The target was a DUF4222 domain-containing protein from Enterobacterales.

Target sequence (residues unprefixed): MSKLTAKQFNDKYLVGHTFIYQRSRFLRGGPTVRTLGRAKDEGERTIVEIDIHPYYIDIDTLNC

Starting antibody Fv (heavy chain H: and light chain L:, each numbered sequentially): VH: EVQLVESGGGLVQPGRSLRLSCTASGFTFSDFWIDWVRQAPGKGLEWVAEIFPKNAGYHTEYAESVKGRFTISRDDSKSIVYLQMNSLRTEDTALYYCTRFPYGRFSPREDDKKGVWGKGTTVTVSS VL: DIQMTQSPSSVSASVGDRVTITCRASQSIYNPVNWYQQKPGKAPKLLIYKADILQSGVPSRFSGSGSGTDFTLTISSLQPEDFASYFCQQILNTPYTFGGGTKVEME

Computed backbone of the complex, before any changes:
């Protein structure tokens, strides 16, 4: 999975897009989440708001 | 009724071990993150550990003060979270709570939108 | 780690007063901030999560605000049952640190 910048993520996905929240890249599946806002670059991480706990996550944990 | 009930606290000597249990009821336990939070006598709250739900890989996170000594685990078939506490120190003396954060604002079940705490179980580490 | 600096450490107030409690994060954390009430001998009770979402069953005199680094809990008209300790907590990143607490006590 390539790492996207916030701009690249926001260009590719509209707010409200549904993803699988997958913390481990070796596990398939995970809770279904929906983004609630645009991604933002914060230092070394790119963060987006989702609709469930923990509410803000690194876009690298999102899978289609 | 959503409930969390802690047990397993007690008085132990430094260097010994203790296992706490948190029994959950009234919700789909396997969908939720569960956390341990402790409160030393007369002090504030300190987050201790979190375990992720099954479908998020059972990942665990720990406060630096307990890494390598404490292990959080869960048994979804019994709806129990455990905290195995090894090499206990006097500074681990506290009331230990298990807690559940709200799942999400838009959850279809109202009980899933609530944070829940147990009553706590007391651990005293003393000579 | 993200530090949460809570102020004041205590406040003396009367029934009917407006009480404001502040937490400041050591870095920008957006809005995953919880507020808890704790009475002596009792477990904490969640009041507000994500900075401003009031949990159902919590009286509307409680409100939260903030984004980034500065967060407030406001009790618009203090009631006798509101004398308690209050804590903030950030849940952006582990460790999910708490503020040091604010004791609201009768004047």
């Amino acid at each position: 999975m390539s790492k996207l910048t916030a701009k690249q993520f926001n260009d590719k996905y509209l707010v409200g897009h549904t993803f699988i929240y997958q913390r481990s890249r070796f596990l398939r599946g995970g809770p279904t989440v929906r983004t609630l806002g645009r991604a933002k670059d914060e230092g070394e991480r790119t963060i987006v708001e989702i609709d469930i706990h923990p509410y803000y996550i690194d876009i690298d944990t999102l899978n289609c | 009724e959503v409930q969390l009930v802690e047990s397993g606290g007690g008085l132990v000597q430094p260097g010994r071990s203790l296992r706490l249990s948190c029994t959950a009821s009234g919700f789909t336990f396997s969908d939720f993150w569960i956390d341990w939070v402790r409160q030393a006598p007369g002090k504030g709250l300190e987050w201790v550990a979190e375990i992720f739900p099954k479908n998020a890989g059972y990942h665990t996170e720990y406060a630096e003060s307990v890494k390598g000594r404490f292990t959080i685990s869960r048994d979804d078939s019994k709806s129990i979270v455990y905290l195995q506490m090894n090499s206990l120190r006097t500074e681990d003396t506290a009331l230990y709570y298990c807690t559940r954060f709200p799942y999400g604002r838009f959850s279809p079940r109202e009980d899933d939108k609530k944070g829940v705490w147990g009553k706590g179980t007391t651990v005293t580490v003393s000579s | 780690d993200i530090q949460m600096t809570q102020s004041p450490s205590s406040v003396s107030a009367s029934v009917g007063d407006r009480v404001t409690i502040t937490c400041r994060a050591s870095q920008s954390i957006y809005n995953p901030v919880n507020w808890y009430q704790q009475k002596p001998g009792k477990a904490p009770k969640l009041l507000i999560y994500k900075a401003d979402i009031l949990q159902s069953g919590v009286p509307s005199r409680f409100s939260g605000s903030g984004s980034g680094t500065d967060f407030t809990l406001t009790i618009s008209s203090l009631q006798p049952e509101d004398f308690a300790s209050y804590f903030c907590q950030q849940i952006l990143n582990t460790p999910y640190t708490f503020g040091g607490g604010t004791k609201v006590e009768m004047e």

All structures and effects on binding were computed predictions, and none was measured.

Following the first edit, aspartate in place of L:Asn31, predicted binding to the target was enhanced. The starting antibody could not be placed reliably on the target, whereas this variant could, with its CDR-L1 aspartate hydrogen-bonded to target Tyr56 and packed against it. These contacts apparently outweighed the repulsion expected from the nearby target Glu49. The variant became the current lead.

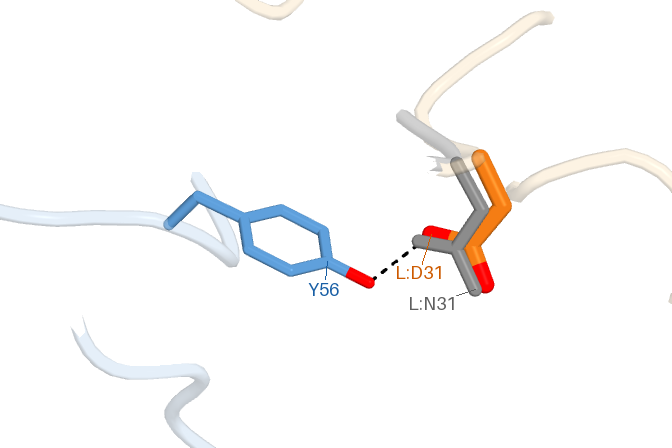
Aspartate (orange) in place of L:Asn31 (gray), with target Tyr56 (blue). Only one of the repeated predictions is pictured each time, with dashes for its possible hydrogen bonds; a bond that most other predictions lack is treated as absent in the text.

The likely effect of proline in place of H:Phe101 was that modelled binding became neither stronger nor weaker. Either ring, aromatic or aliphatic, rested against target His53 from this CDR-H3 position. Elsewhere, H:Phe52 gained packing with target Tyr21, and L:Tyr30 with target Lys40 and Ile47, but to no clear advantage. The current lead kept its phenylalanine.

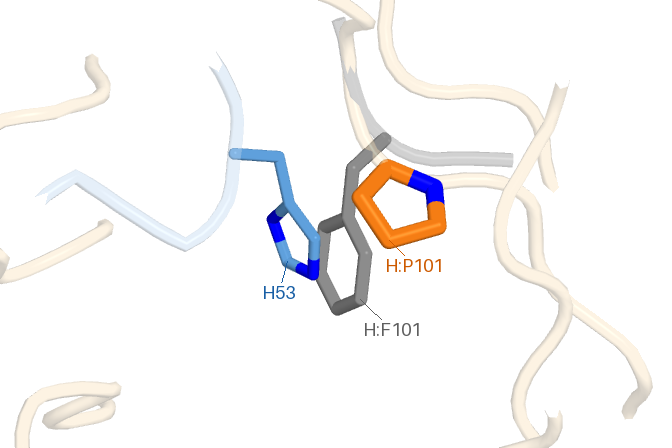
Proline in place of H:Phe101, beside target His53.

With proline in place of H:Tyr103, the antibody was predicted to bind far more weakly. This CDR-H3 tyrosine had laid its side chain against target Ile52 while its backbone hydrogen-bonded to that of target His53. Proline lacks both the aromatic ring and the amide hydrogen, and it restricts the backbone, so it may have upset both interactions. No reliable binding mode remained.

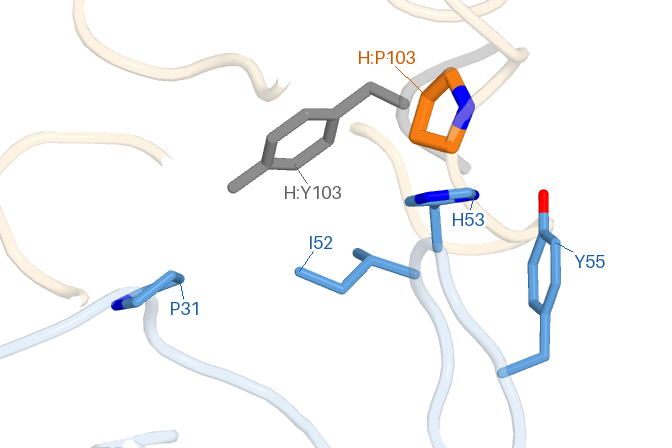
Proline in place of H:Tyr103, overlaid on the earlier design's pose, with target Pro31, Ile52, His53 and Tyr55.

Glycine in place of H:Tyr103 was worth a look because it impaired predicted binding, though less than proline had. The antibody's placement again became uncertain. Glycine can still form backbone hydrogen bonds, which suggested that the tyrosine side chain mattered too, by covering target Ile52 or by steadying the loop.

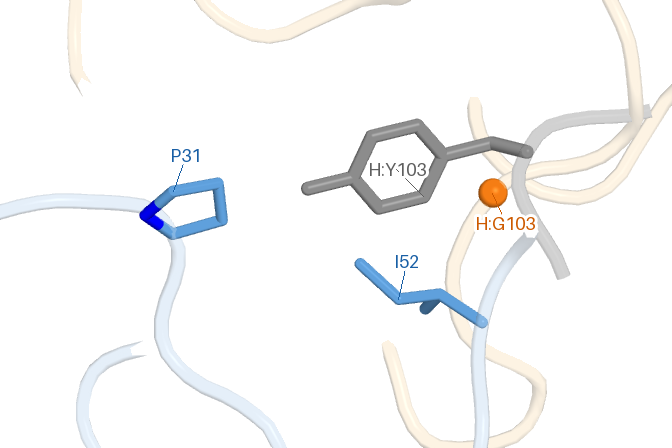
Glycine in place of H:Tyr103, near target Pro31 and Ile52.

Following a step that put serine in place of L:Ile91 and glycine in place of L:Asn93, modelled binding was reduced. The original CDR-L3 residues had only grazed the target, the isoleucine at His53 and Pro54 and the asparagine at Arg45, yet the variant had no well-defined orientation. Such slight contacts did not explain the loss, and neither edit could be singled out.

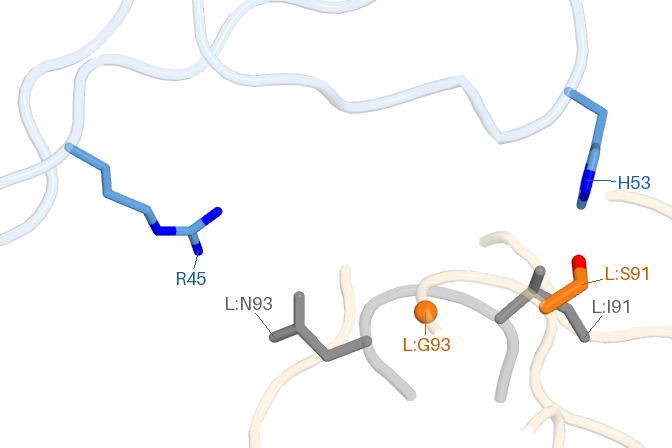
Serine in place of L:Ile91 and glycine in place of L:Asn93, with target Arg45 and His53.

The predicted effect of proline in place of H:Glu50 was much weaker binding. From CDR-H2, the glutamate had formed a hydrogen bond with target His53, a natural pairing of carboxylate and imidazole. Proline offered no equivalent group and may also have distorted the local backbone. The complex could no longer be modelled with confidence.

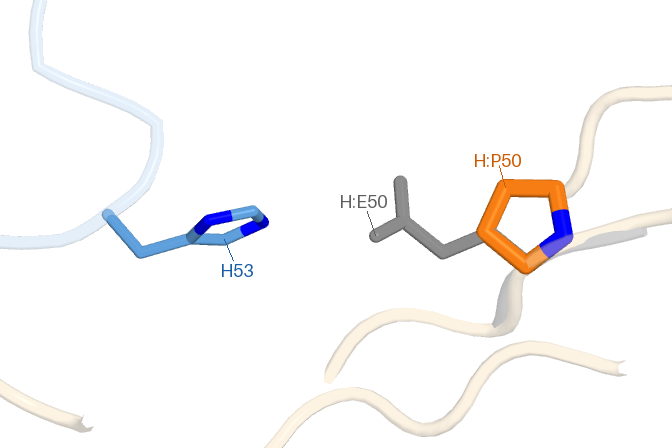
Proline in place of H:Glu50, overlaid on the earlier design's pose, with target His53.

With aspartate in place of H:Ala56 and tyrosine in place of L:Pro32, the antibody was expected to bind far more weakly. The CDR-H2 alanine had merely brushed target Arg23 and Pro31, while the CDR-L1 proline had packed against target Tyr56. The variant found no dependable fit. Crowding by the larger ring was one possible cause, but it could not be separated from the effect of the added charge.

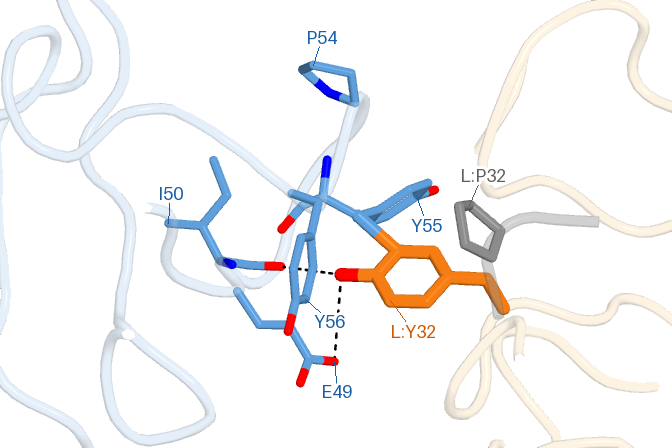
Tyrosine in place of L:Pro32, with target Glu49, Ile50, Pro54, Tyr55 and Tyr56.

Serine in place of H:Tyr103, together with glycine in place of L:Asp31, was notable for severely impairing predicted binding. The step removed both the ring that had covered target Ile52 and the carboxylate beside target Tyr56, leaving the binding geometry unresolved. Earlier single edits had shown both positions to be sensitive, so either loss could have contributed.

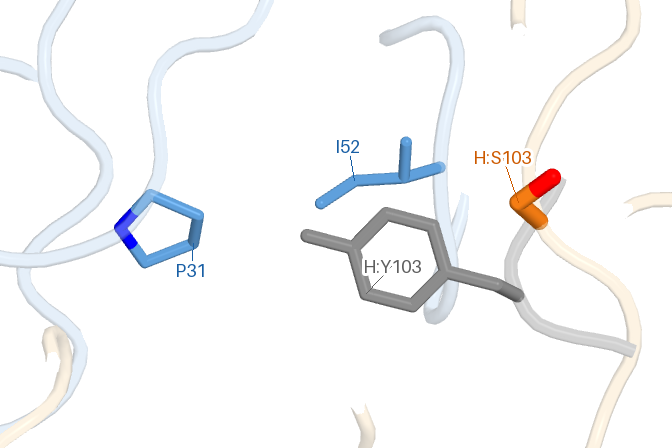
Serine in place of H:Tyr103, near target Pro31 and Ile52.

Following the introduction of valine in place of H:Phe106 and leucine in place of L:Tyr96, computed binding was greatly reduced. The CDR-H3 phenylalanine had made hydrophobic contact with target Leu36, and the CDR-L3 tyrosine had just reached target His53 and Pro54. No convincing complex emerged. Smaller aliphatic side chains may have left gaps, although the share of each edit was unknown.

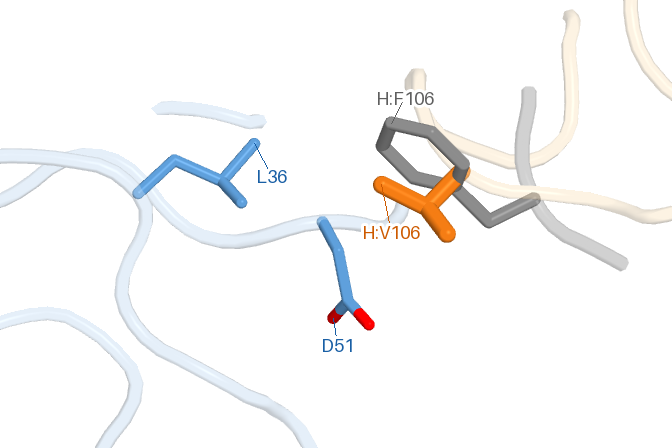
Valine in place of H:Phe106, with target Leu36 and Asp51.

The expected effect of leucine in place of H:Gly104 and phenylalanine in place of L:Pro32 was that binding became far weaker. The CDR-H3 glycine had skimmed target Asp51, Ile52 and Tyr55, and the proline had lain against target Tyr56. Both edits added bulk and replaced residues with unusual backbone preferences, so either might explain why the variant had no settled position on the target. The current lead still carried only L:Asp31.

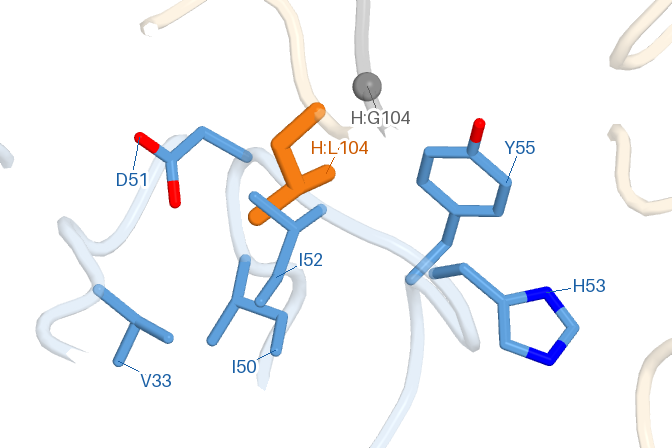
Leucine in place of H:Gly104, overlaid on the earlier design's pose, with target Val33, Ile50, Asp51, Ile52, His53 and Tyr55.

With proline in place of H:Phe101 and tyrosine in place of L:Leu92, the antibody was predicted to bind more strongly. The proline maintained contact with target His53, and the CDR-L3 tyrosine took over the leucine's packing against target Tyr56. H:Phe52 also met target Tyr21, and L:Tyr30 met target Lys40, as they had with proline alone. Since that single edit had been neutral, the gain probably arose from pairing two aromatic rings, although cooperation between the edits remained possible. Both entered the current lead.

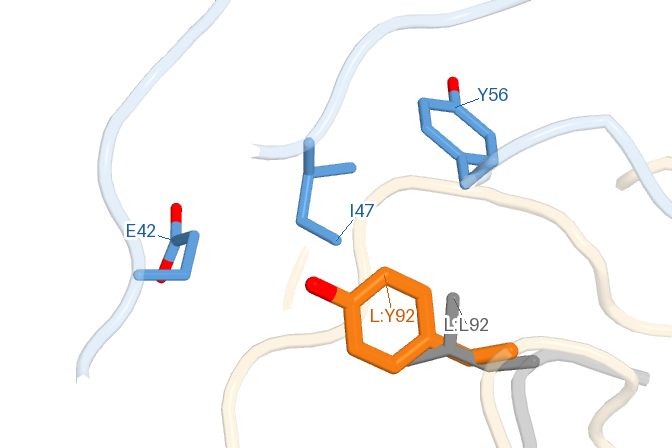
Tyrosine in place of L:Leu92, with target Glu42, Ile47 and Tyr56.

Serine in place of H:Glu50 deserved attention because it impaired modelled binding. Presumably too short to reach target His53, serine lost the hydrogen bond and made no lasting contact of its own. Although L:Ile91 gained packing with target Tyr55, H:Trp33 parted from target Ile52 and H:Phe52 from target Tyr21, and the backbone hydrogen bond between H:Asn55 and target Gly30 disappeared. The glutamate thus seemed to help seat a wider patch of the heavy chain.

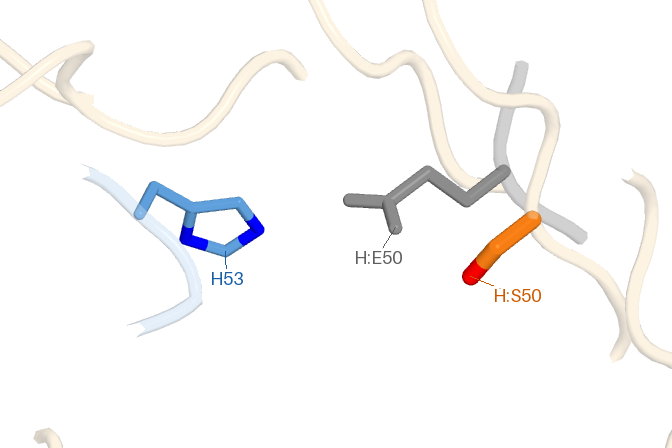
Serine in place of H:Glu50, with target His53.

Following the edit that put alanine in place of H:Pro102, predicted binding was sharply reduced. This CDR-H3 proline had made only glancing contact with target His53 and Tyr55, yet with alanine the antibody could not be positioned reliably. The contacts alone did not account for so large an effect; the ring may instead have shaped the loop next to H:Tyr103.

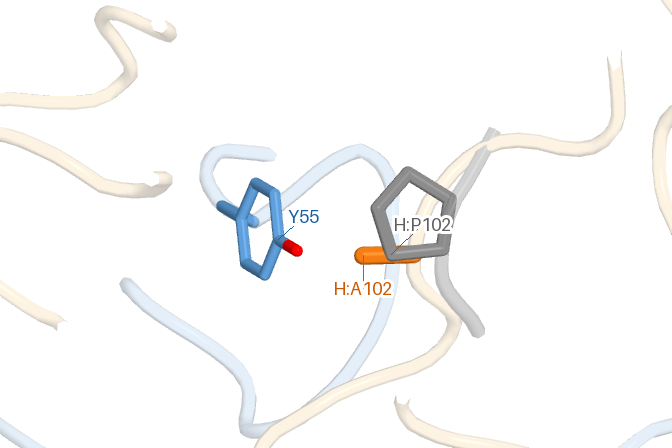
Alanine in place of H:Pro102, near target Tyr55.

The computed effect of asparagine in place of H:Pro102 was weaker binding, though the loss was smaller than with alanine. Asparagine preserved the light contacts with target His53 and Tyr55, while L:Pro32 gained packing with target Tyr55 and L:Tyr92 a hydrogen bond to target Glu42. These additions apparently could not make up for proline's restraint on the backbone, and the current lead was unchanged.

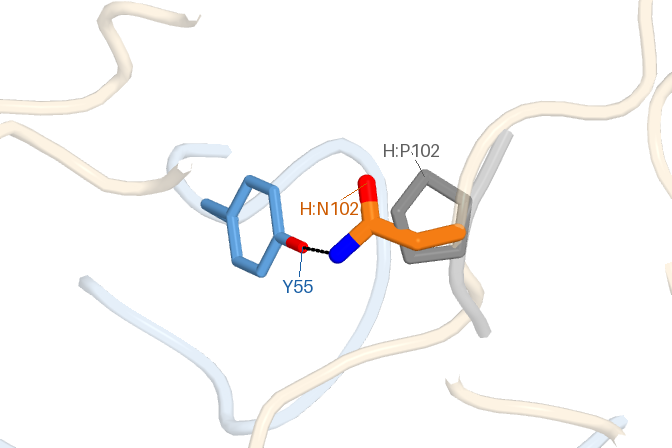
Asparagine in place of H:Pro102, near target Tyr55.

With glutamate in place of H:Phe52, the antibody was predicted to bind far more strongly. The CDR-H2 phenylalanine had simply packed against target Tyr21 and Arg23. Glutamate kept the packing with Tyr21, added a hydrogen bond to it and formed a salt bridge with Arg23, so a carboxylate appeared to suit this polar, positively charged patch better than a nonpolar ring.

Nearby, H:Asn55 gained a backbone hydrogen bond to target Gln22, and H:Ala56 settled against target Tyr21 and Pro31. Target Arg23 gave up its hydrogen bond with H:His59 and its salt bridge with H:Glu61, in effect exchanging partners. The edit joined the current lead.

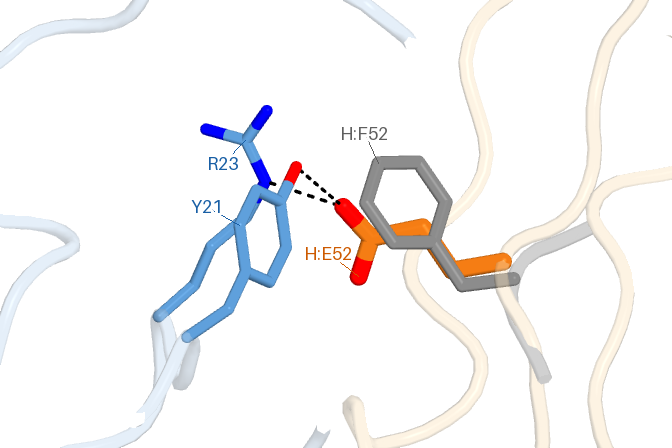
Glutamate in place of H:Phe52, with target Tyr21 and Arg23.

Glutamine in place of H:Pro101 was of interest because it impaired predicted binding. Glutamine still lay against target His53, but L:Ile91 lost its packing with target Pro54. Given that phenylalanine and proline had performed alike, the position seemed to prefer a nonpolar ring to a flexible polar chain. The proline was retained.

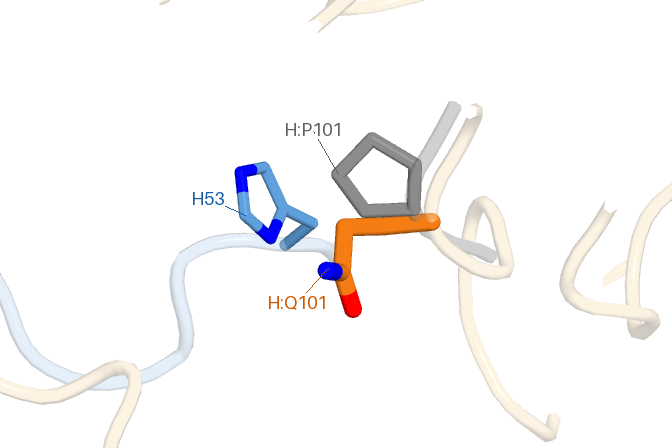
Glutamine in place of H:Pro101, beside target His53.

The best design overall carried L:Asp31, L:Tyr92, H:Glu52 and H:Pro101. It was predicted to bind far better than the starting antibody, and its interface was modelled with confidence.

Its sequence: VH: EVQLVESGGGLVQPGRSLRLSCTASGFTFSDFWIDWVRQAPGKGLEWVAEIEPKNAGYHTEYAESVKGRFTISRDDSKSIVYLQMNSLRTEDTALYYCTRPPYGRFSPREDDKKGVWGKGTTVTVSS VL: DIQMTQSPSSVSASVGDRVTITCRASQSIYDPVNWYQQKPGKAPKLLIYKADILQSGVPSRFSGSGSGTDFTLTISSLQPEDFASYFCQQIYNTPYTFGGGTKVEME

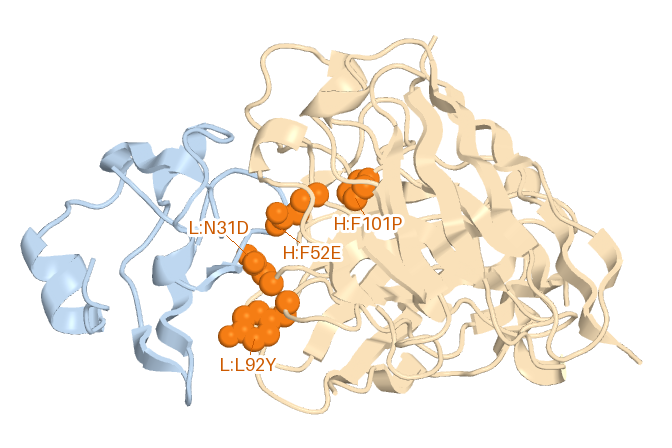
The whole final complex, with the target pale blue, the antibody pale orange and the side chains that differ from the start as orange spheres.

The predictions favored a binder that engaged three patches of the target. At Tyr21 and Arg23, they preferred a carboxylate, H:Glu52, to a phenyl ring. Around Ile52 and His53, they favored the aromatic H:Tyr103, the long hydrogen-bonding side chain of H:Glu50 and a nonpolar ring at H:101, with H:Trp33 adding packing and H:Pro102 probably holding the loop in shape. At Tyr56, they favored hydrogen bonding from L:Asp31 and, most likely, an aromatic ring at L:92, flanked by L:Tyr30, L:Pro32 and a salt bridge from L:Lys50 to target Glu49.

The predictions argued against shortening H:Glu50, removing the aromatic ring of H:Tyr103, putting proline at either position, or replacing H:Pro102. Less certainly, because the evidence came from paired edits, they disfavored added bulk at L:32 and H:104, an acid at H:56, and smaller side chains at H:106, L:91, L:93 and L:96.